Q: The target is the PPC domain of Arabidopsis thaliana AT-hook motif nuclear-localized protein 18: ANAFRCHVMEITNACDVMESLAVFARRRQRGVCVLTGNGAVTNVTVRQPGGGVVSLHGRFEILSLSGSFLPPPAPPAASGLKVYLAGGQGQVIGGSVVGPLTASSPVVVMAASFGNASYERLPLEEEEETEREID

The starting nanobody, numbered sequentially like the target, is: ELQLVESGGGLVQAGGSLTVSCAASGRTFGIRLMGWSRQAPGKERELVAGIINNIIIVYADTVKGRFTISRDNAKNTLYLQMNSLKPEDTAMYYCAAILVDSRLNVHQYWGQGTQVTVSG

Structure prediction before any mutation:
């Protein structure tokens, strides 16, 4: 069979999108690459590109959702989601999700799954050295 | 449109090594996966190796330990180093990419392929 398989998944209201995807990957023993996501989430905490952590209270519509989930033996740091949200009035906010990502509507995710994944951290391109200080 | 151009294929003896390359050009923004698939005569195209989100590497069981995928992000070029080649590795090798555009549509692109022939 093909090593990549595409999925459309629905994550039920009130469920943690992060946990749901992690469980999906673990039960299938397959890696998951999140391609798109649609729906609403609530009470989100994100790490913004500049490094700051922001807690967002209330309901936000998902504008984009991406990331990956790897089952063991991959380390937990190899899994995660990045989200950008509509805040109303044309506002956009997002970053790397810290903690749960709770659905406040059905959240529909399109993803590709794959087997026998190995984790390698590729060299950072055009980056400054500050990222090494927080390991 | 994203364009993918493979090169580096050829004839090699069993046990030998070969590197194939895939240059990506045009609309490269939004690429989420790049990888290699292959198709032997009379068989379906199968995934060989892939790089996902520039972090995760996957290999088919049949090439694990022998093939190494890598990417030069500055040149938008994907490589596949193939060692310990076997006659069973003979196939047309295709570069592929999955891209998510600004409208969140998912697209898959293929190159024209490069032939790898393993004799012996």
């Amino acid at each position: 069979a093909n090593a990549f398989r595409c999925h459309v998944m629905e994550i039920t209201n009130a469920c943690d999108v992060m946990e749901s995807l992690a469980v999906f990957a673990r039960r299938r023993q397959r890696g998951v690459c999140v391609l798109t996501g649609n729906g609403a989430v609530t009470n989100v905490t994100v790490r913004q590109p500049g490094g700051g952590v922001v807690s967002l209270h209330g309901r936000f519509e998902i504008l984009s959702l991406s990331g990956s989930f790897l089952p063991p033996p991959a380390p937990p740091a190899a899994s995660g989601l990045k989200v950008y949200l509509a805040g109303g009035q044309g506002q956009v906010i997002g970053g790397s999700v810290v903690g749960p990502l709770t659905a406040s509507s059905p959240v529909v995710v399109m993803a590709a799954s794959f087997g026998n994944a190995s984790y390698e951290r590729l060299p950072l391109e055009e980056e400054e050295e500050t990222e090494r200080e927080i390991d | 449109e994203l364009q993918l151009v493979e090169s580096g294929g050829g004839l090699v003896q069993a046990g030998g090594s070969l590197t194939v390359s895939c240059a990506a050009s045009g609309r490269t923004f939004g690429i989420r996966l790049m990888g290699w698939s292959r198709q032997a005569p009379g068989k379906e195209r199968e995934l060989v190796a892939g790089i996902i989100n520039n972090i995760i590497i996957v290999y088919a069981d049949t090439v694990k330990g022998r093939f190494t995928i890598s990417r030069d992000n500055a040149k938008n070029t994907l490589y596949l180093q193939m060692n310990s080649l076997k006659p069973e590795d003979t196939a047309m090798y295709y570069c592929a990419a999955i891209l998510v555009d600004s409208r969140l549509n998912v697209h898959q692109y293929w190159g024209q392929g490069t032939q790898v022939t393993v004799s012996g």

A: All structures and outcomes here are computed predictions, untested by experiment.

Q: Does the binder swap I57N weaken or strengthen the grip on the target?

A: Neither, the predicted grip is essentially unchanged. In CDR2, isoleucine rests against target E120 and L122. Asparagine keeps L122 and hydrogen-bonds to E120, while binder R32 loses its bond to the target's V34 backbone. These changes may cancel. The start remains the template, the design each variant builds on and is compared with.

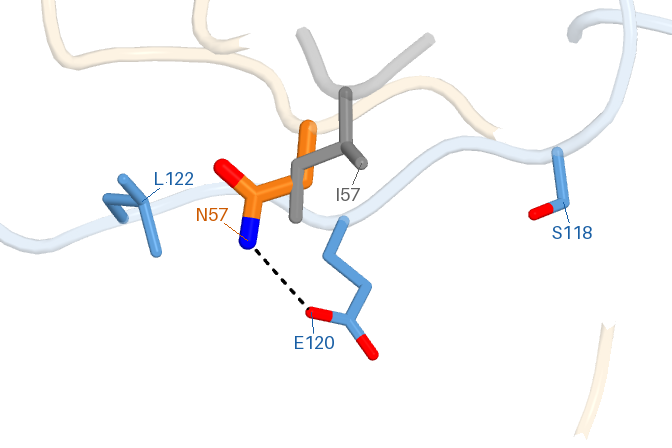
I57N near target S118, E120 and L122, with the old side chain gray, the new orange and target residues blue. In every panel, a dashed line is a polar contact in that particular model; the text goes by what most predictions agree on, which may be fewer bonds.

Q: If N54V goes in, is the complex more or less stable?

A: About equally stable, as modelled. Asparagine only grazes target L122, and valine only grazes L122 and L124, probably burying too little surface to matter.

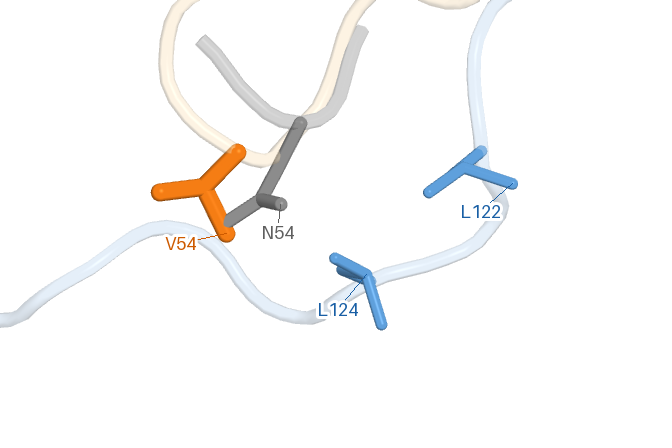
N54V beside target L122 and L124.

Q: Would I52H tighten or loosen the grip?

A: Loosen it greatly, by prediction. Isoleucine sits against target C33 and F114; with histidine, the binder has no reliable placement. A polar ring probably suits this hydrophobic patch poorly.

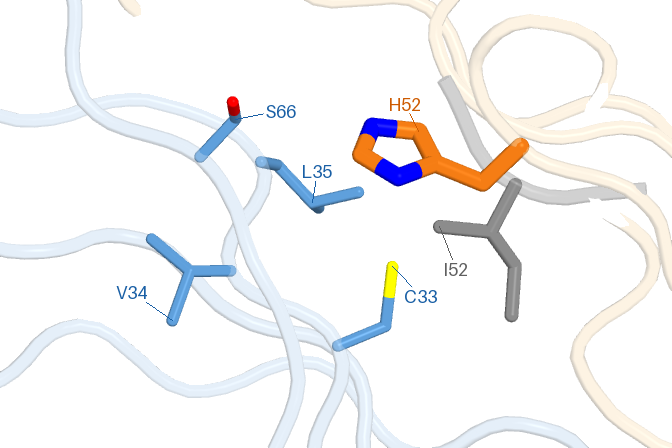
I52H near target C33, V34 and L35, with the old binder overlaid on the new pose.

Q: Does I98A weaken or strengthen the hold?

A: It weakens the predicted hold. This CDR3 isoleucine leans on target L35, whereas alanine scarcely reaches L35 or C6, and the binder shifts. A methyl group seems too small to cover that surface.

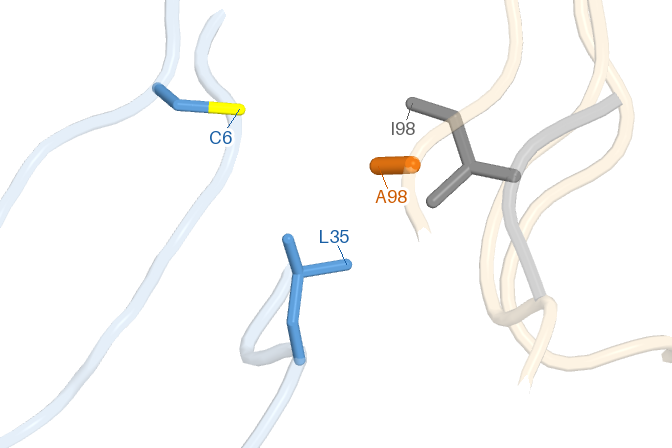
I98A beside target C6 and L35.

Q: With V58Y, is the complex more or less stable?

A: Less stable, as computed. Valine contacts target F114 and A117; tyrosine meets F114, G115 and N116. The binder moves, and its R32 loses the bond to target V34. Accommodating the hydroxyl-bearing ring may disturb the wider fit.

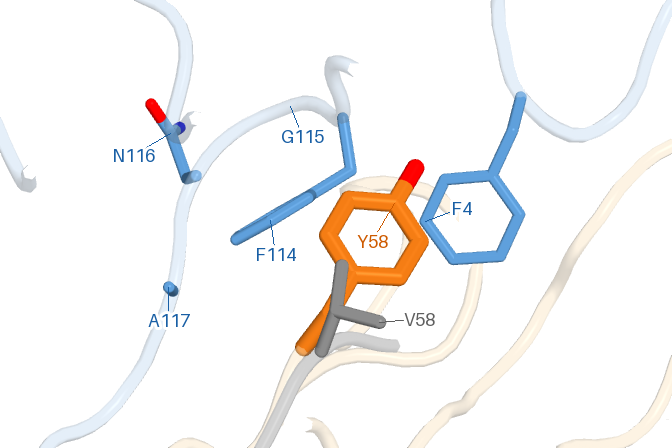
V58Y among target F114, G115, N116 and A117.

Q: Would I57L+V58P+L99R tighten or loosen the grip?

A: Loosen it sharply, in the prediction. Binder I57 and V58 touch the target in the template, L99 has no steady contact, and the variant finds no dependable pose. Proline could distort the CDR2 strand, but no swap is isolated.

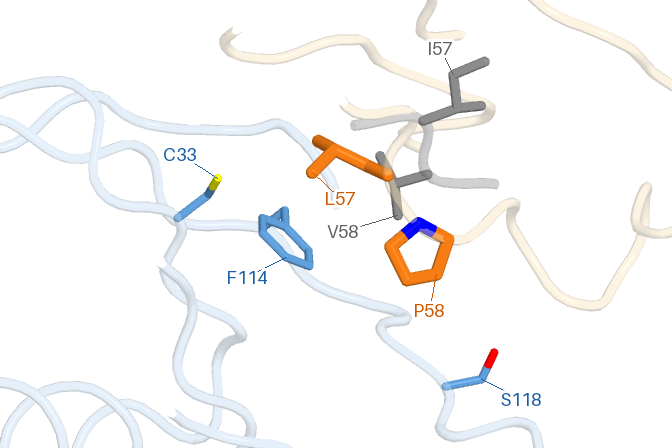
I57L+V58P near target C33, F114 and S118, with the old binder overlaid on the new pose.

Q: Does N54S+I55G+L104Y weaken or strengthen binding?

A: It weakens predicted binding. Binder N54 and I55 only skim the target around L122, as binder L104 does at target T36 and L63. The variant's placement is uncertain, so contacts cannot explain the loss.

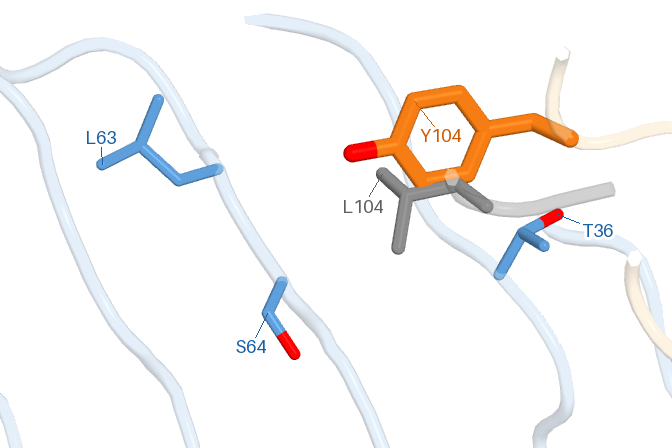
L104Y beside target T36, L63 and S64.

Q: If L33I+I57L+L104N goes in, is the complex more or less stable?

A: Far more stable, as modelled, and this becomes the template. Binder position 33 keeps target F4 and C33, while 57 eases away from target E120 and L122. Where leucine made glancing contact, binder N104 settles on target T36 and hydrogen-bonds to the L63 backbone. That polar anchor may help, but the credit belongs to the three swaps together.

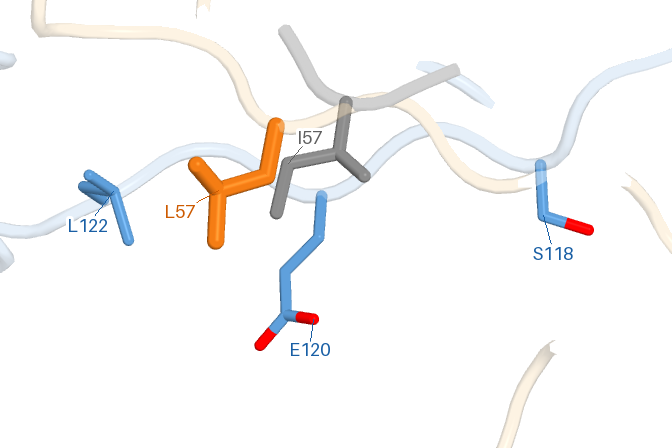
I57L beside target S118, E120 and L122.

Q: Would I52L tighten or loosen the grip?

A: Probably loosen it, by prediction. Leucine keeps target C33 and F114 and adds F4, but other binder residues lose packing against target L35, A3 and A117. Isoleucine's shape may fit the surroundings better.

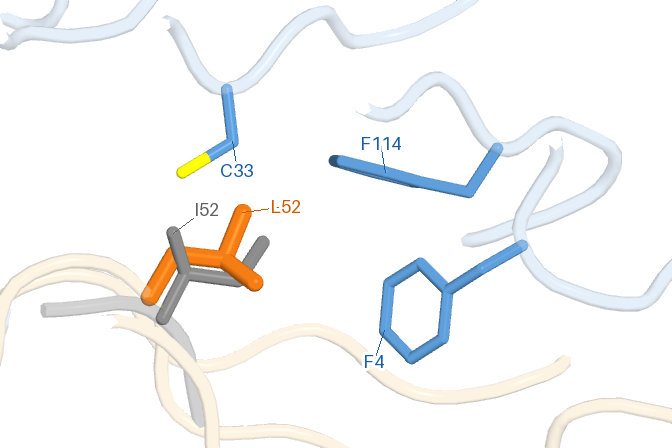
I52L among target F4, C33 and F114.

Q: Does R32K weaken or strengthen the hold?

A: Neither, the expected hold is similar. In a shifted pose, lysine still lies against target L35 but lacks arginine's bond to its backbone, and nears the like-charged target R132. New contacts, including binder I56 with target Y119, may compensate.

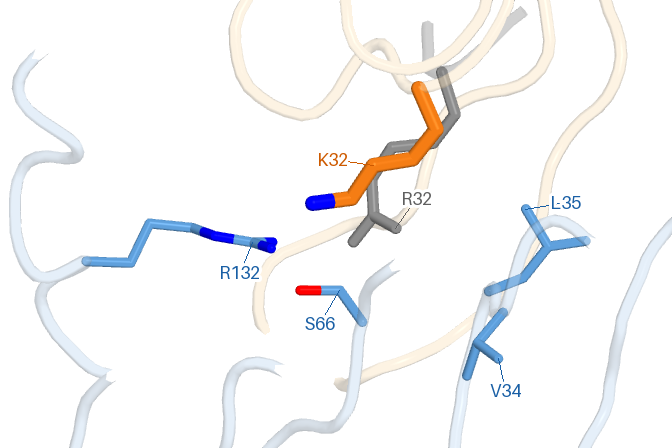
R32K near target V34, L35 and R132.

Q: With R32I, is the complex more or less stable?

A: Less stable, as computed. Isoleucine loses the backbone bond and only brushes target C33 and L35 as the binder shifts. Since lysine is tolerated without that bond, length or positive charge may matter more.

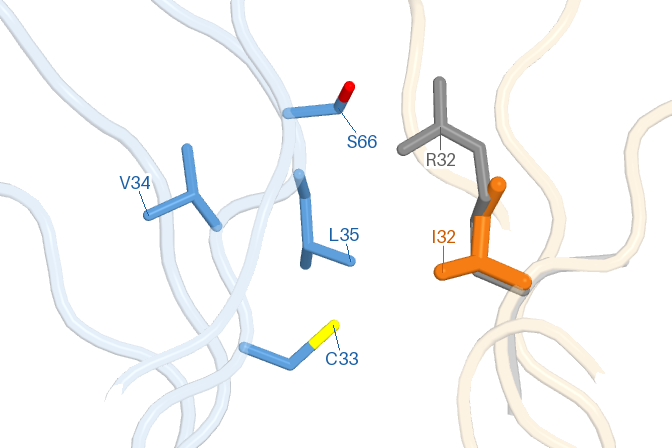
R32I near target C33, V34 and L35.

Q: Would N54S+I55G+V58F tighten or loosen the grip?

A: Neither, according to the prediction. Binder S54 gains a hydrogen bond to target S68, and G55 trades packing on target R121 for a backbone bond with E120. Binder F58 adds target F4 to F114 and A117. However, the pose moves and binder N104 leaves target T36, possibly offsetting the gains.

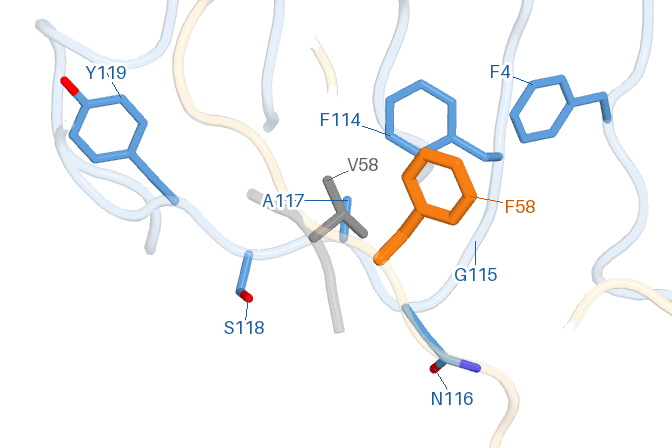
V58F among target F4, F114 and A117.

Q: Does N53F+I56M+N104Y weaken or strengthen binding?

A: It greatly weakens predicted binding. Binder F53 presses on target C33, S66 and G67, where asparagine made little contact. Binder M56 adds target Y119 to L70, and binder Y104 keeps asparagine's contacts. The pose shifts, taking binder V100 off target L35. The combined bulk may displace the binder, though no single swap can be blamed.

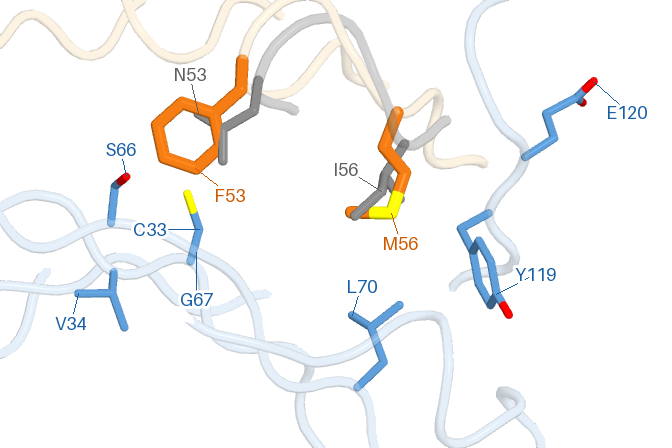
N53F+I56M near target C33, S66, G67, L70 and Y119.

Q: If I98Y goes in, is the complex more or less stable?

A: Less stable, as modelled. Isoleucine nestles against target F4 and L35; tyrosine hardly engages either, and the binder moves. With alanine also worse, this site seems to prefer a medium-sized aliphatic side chain.

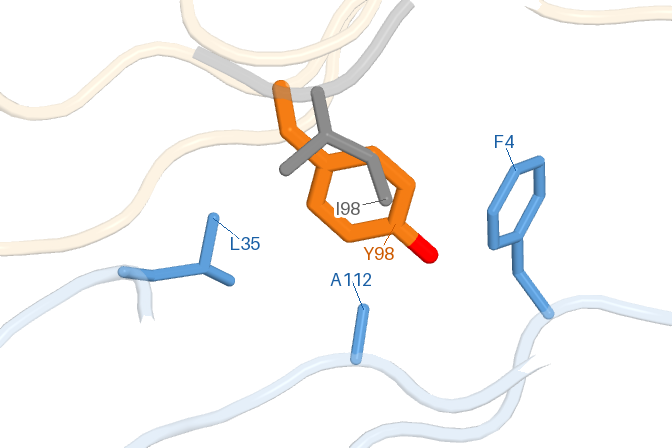
I98Y beside target F4, L35 and A112.

Q: Would I56H tighten or loosen the grip?

A: Neither is expected. Histidine keeps target L70 and adds A78, including a hydrogen bond to its backbone. Losses elsewhere, such as binder N104's bond to target L63, may balance this.

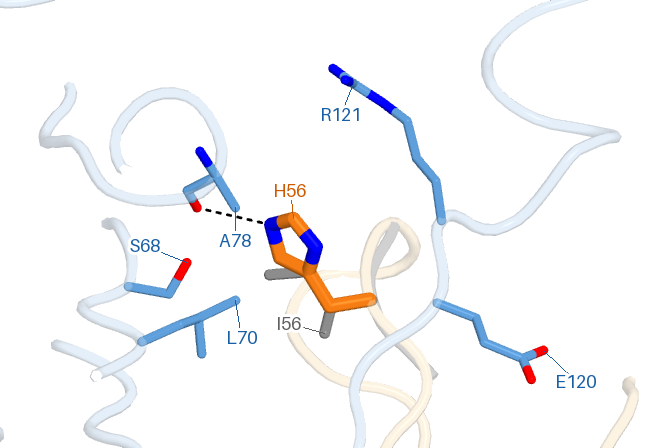
I56H near target L70 and A78.

Q: Does N53D weaken or strengthen the hold?

A: It strengthens the predicted hold and joins the template. Asparagine grazes target C33 and G67, aspartate only C33. Binder Y59 gains target E120, while binder V58 loses target A117. The swap adds negative charge at similar size, but these contacts do not explain the gain.

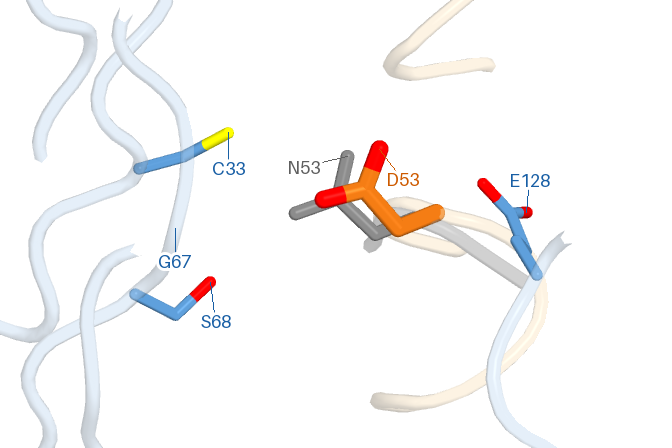
N53D near target C33, G67 and S68.

Q: With Y59H, is the complex more or less stable?

A: More stable, as computed, so the template takes this swap too. Both residues make a backbone-to-backbone bond with target S118. Histidine gives up tyrosine's contact with target E120, and binder D61 gains packing on target N116. The smaller ring may let this stretch settle better.

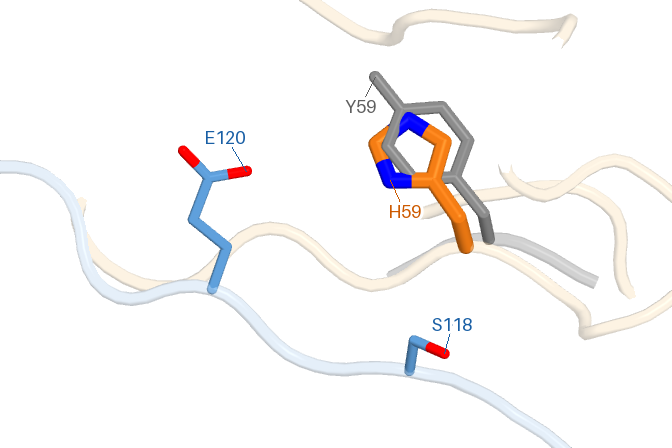
Y59H beside target S118 and E120.

Q: Which design comes out best overall?

A: The one carrying L33I+N53D+I57L+Y59H+L104N, predicted to bind far better than the start, with a confidently modelled interface: ELQLVESGGGLVQAGGSLTVSCAASGRTFGIRIMGWSRQAPGKERELVAGIIDNIILVHADTVKGRFTISRDNAKNTLYLQMNSLKPEDTAMYYCAAILVDSRNNVHQYWGQGTQVTVSG

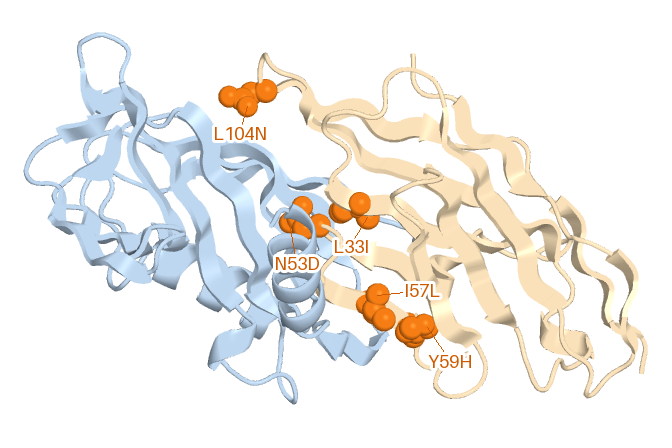
The final complex, with the target pale blue, the binder pale orange and side chains that differ from the start as orange spheres.

Q: What does this target want from a binder?

A: The predictions favor medium-sized aliphatic side chains over the target's hydrophobic patch of F4, C33, L35 and F114, supplied by binder I33, L47, I52, V58, I98, V100 and V106. Isoleucine is the best residue tried at 98, and probably at 52. Binder position 32 favors a long, positive side chain that reaches target L35.

Around this patch, the binder's backbone at L57, H59 and D61 pairs with the target's at E120, S118 and N116, and binder N104 bonds to the backbone of target L63. Aspartate at binder 53 and histidine at 59 each help, whereas I33, L57 and N104 are supported only as a set. Binder positions 54, 56 and 57 tolerate the single swaps tried.

The predictions disfavor histidine at binder 52, isoleucine at 32, tyrosine at 58, and alanine or tyrosine at 98. Proline at 58, phenylalanine at 53 and tyrosine at 104 are suspect, though seen only in combinations. Extra local contacts alone do not ensure tighter predicted binding, especially when the whole binder shifts.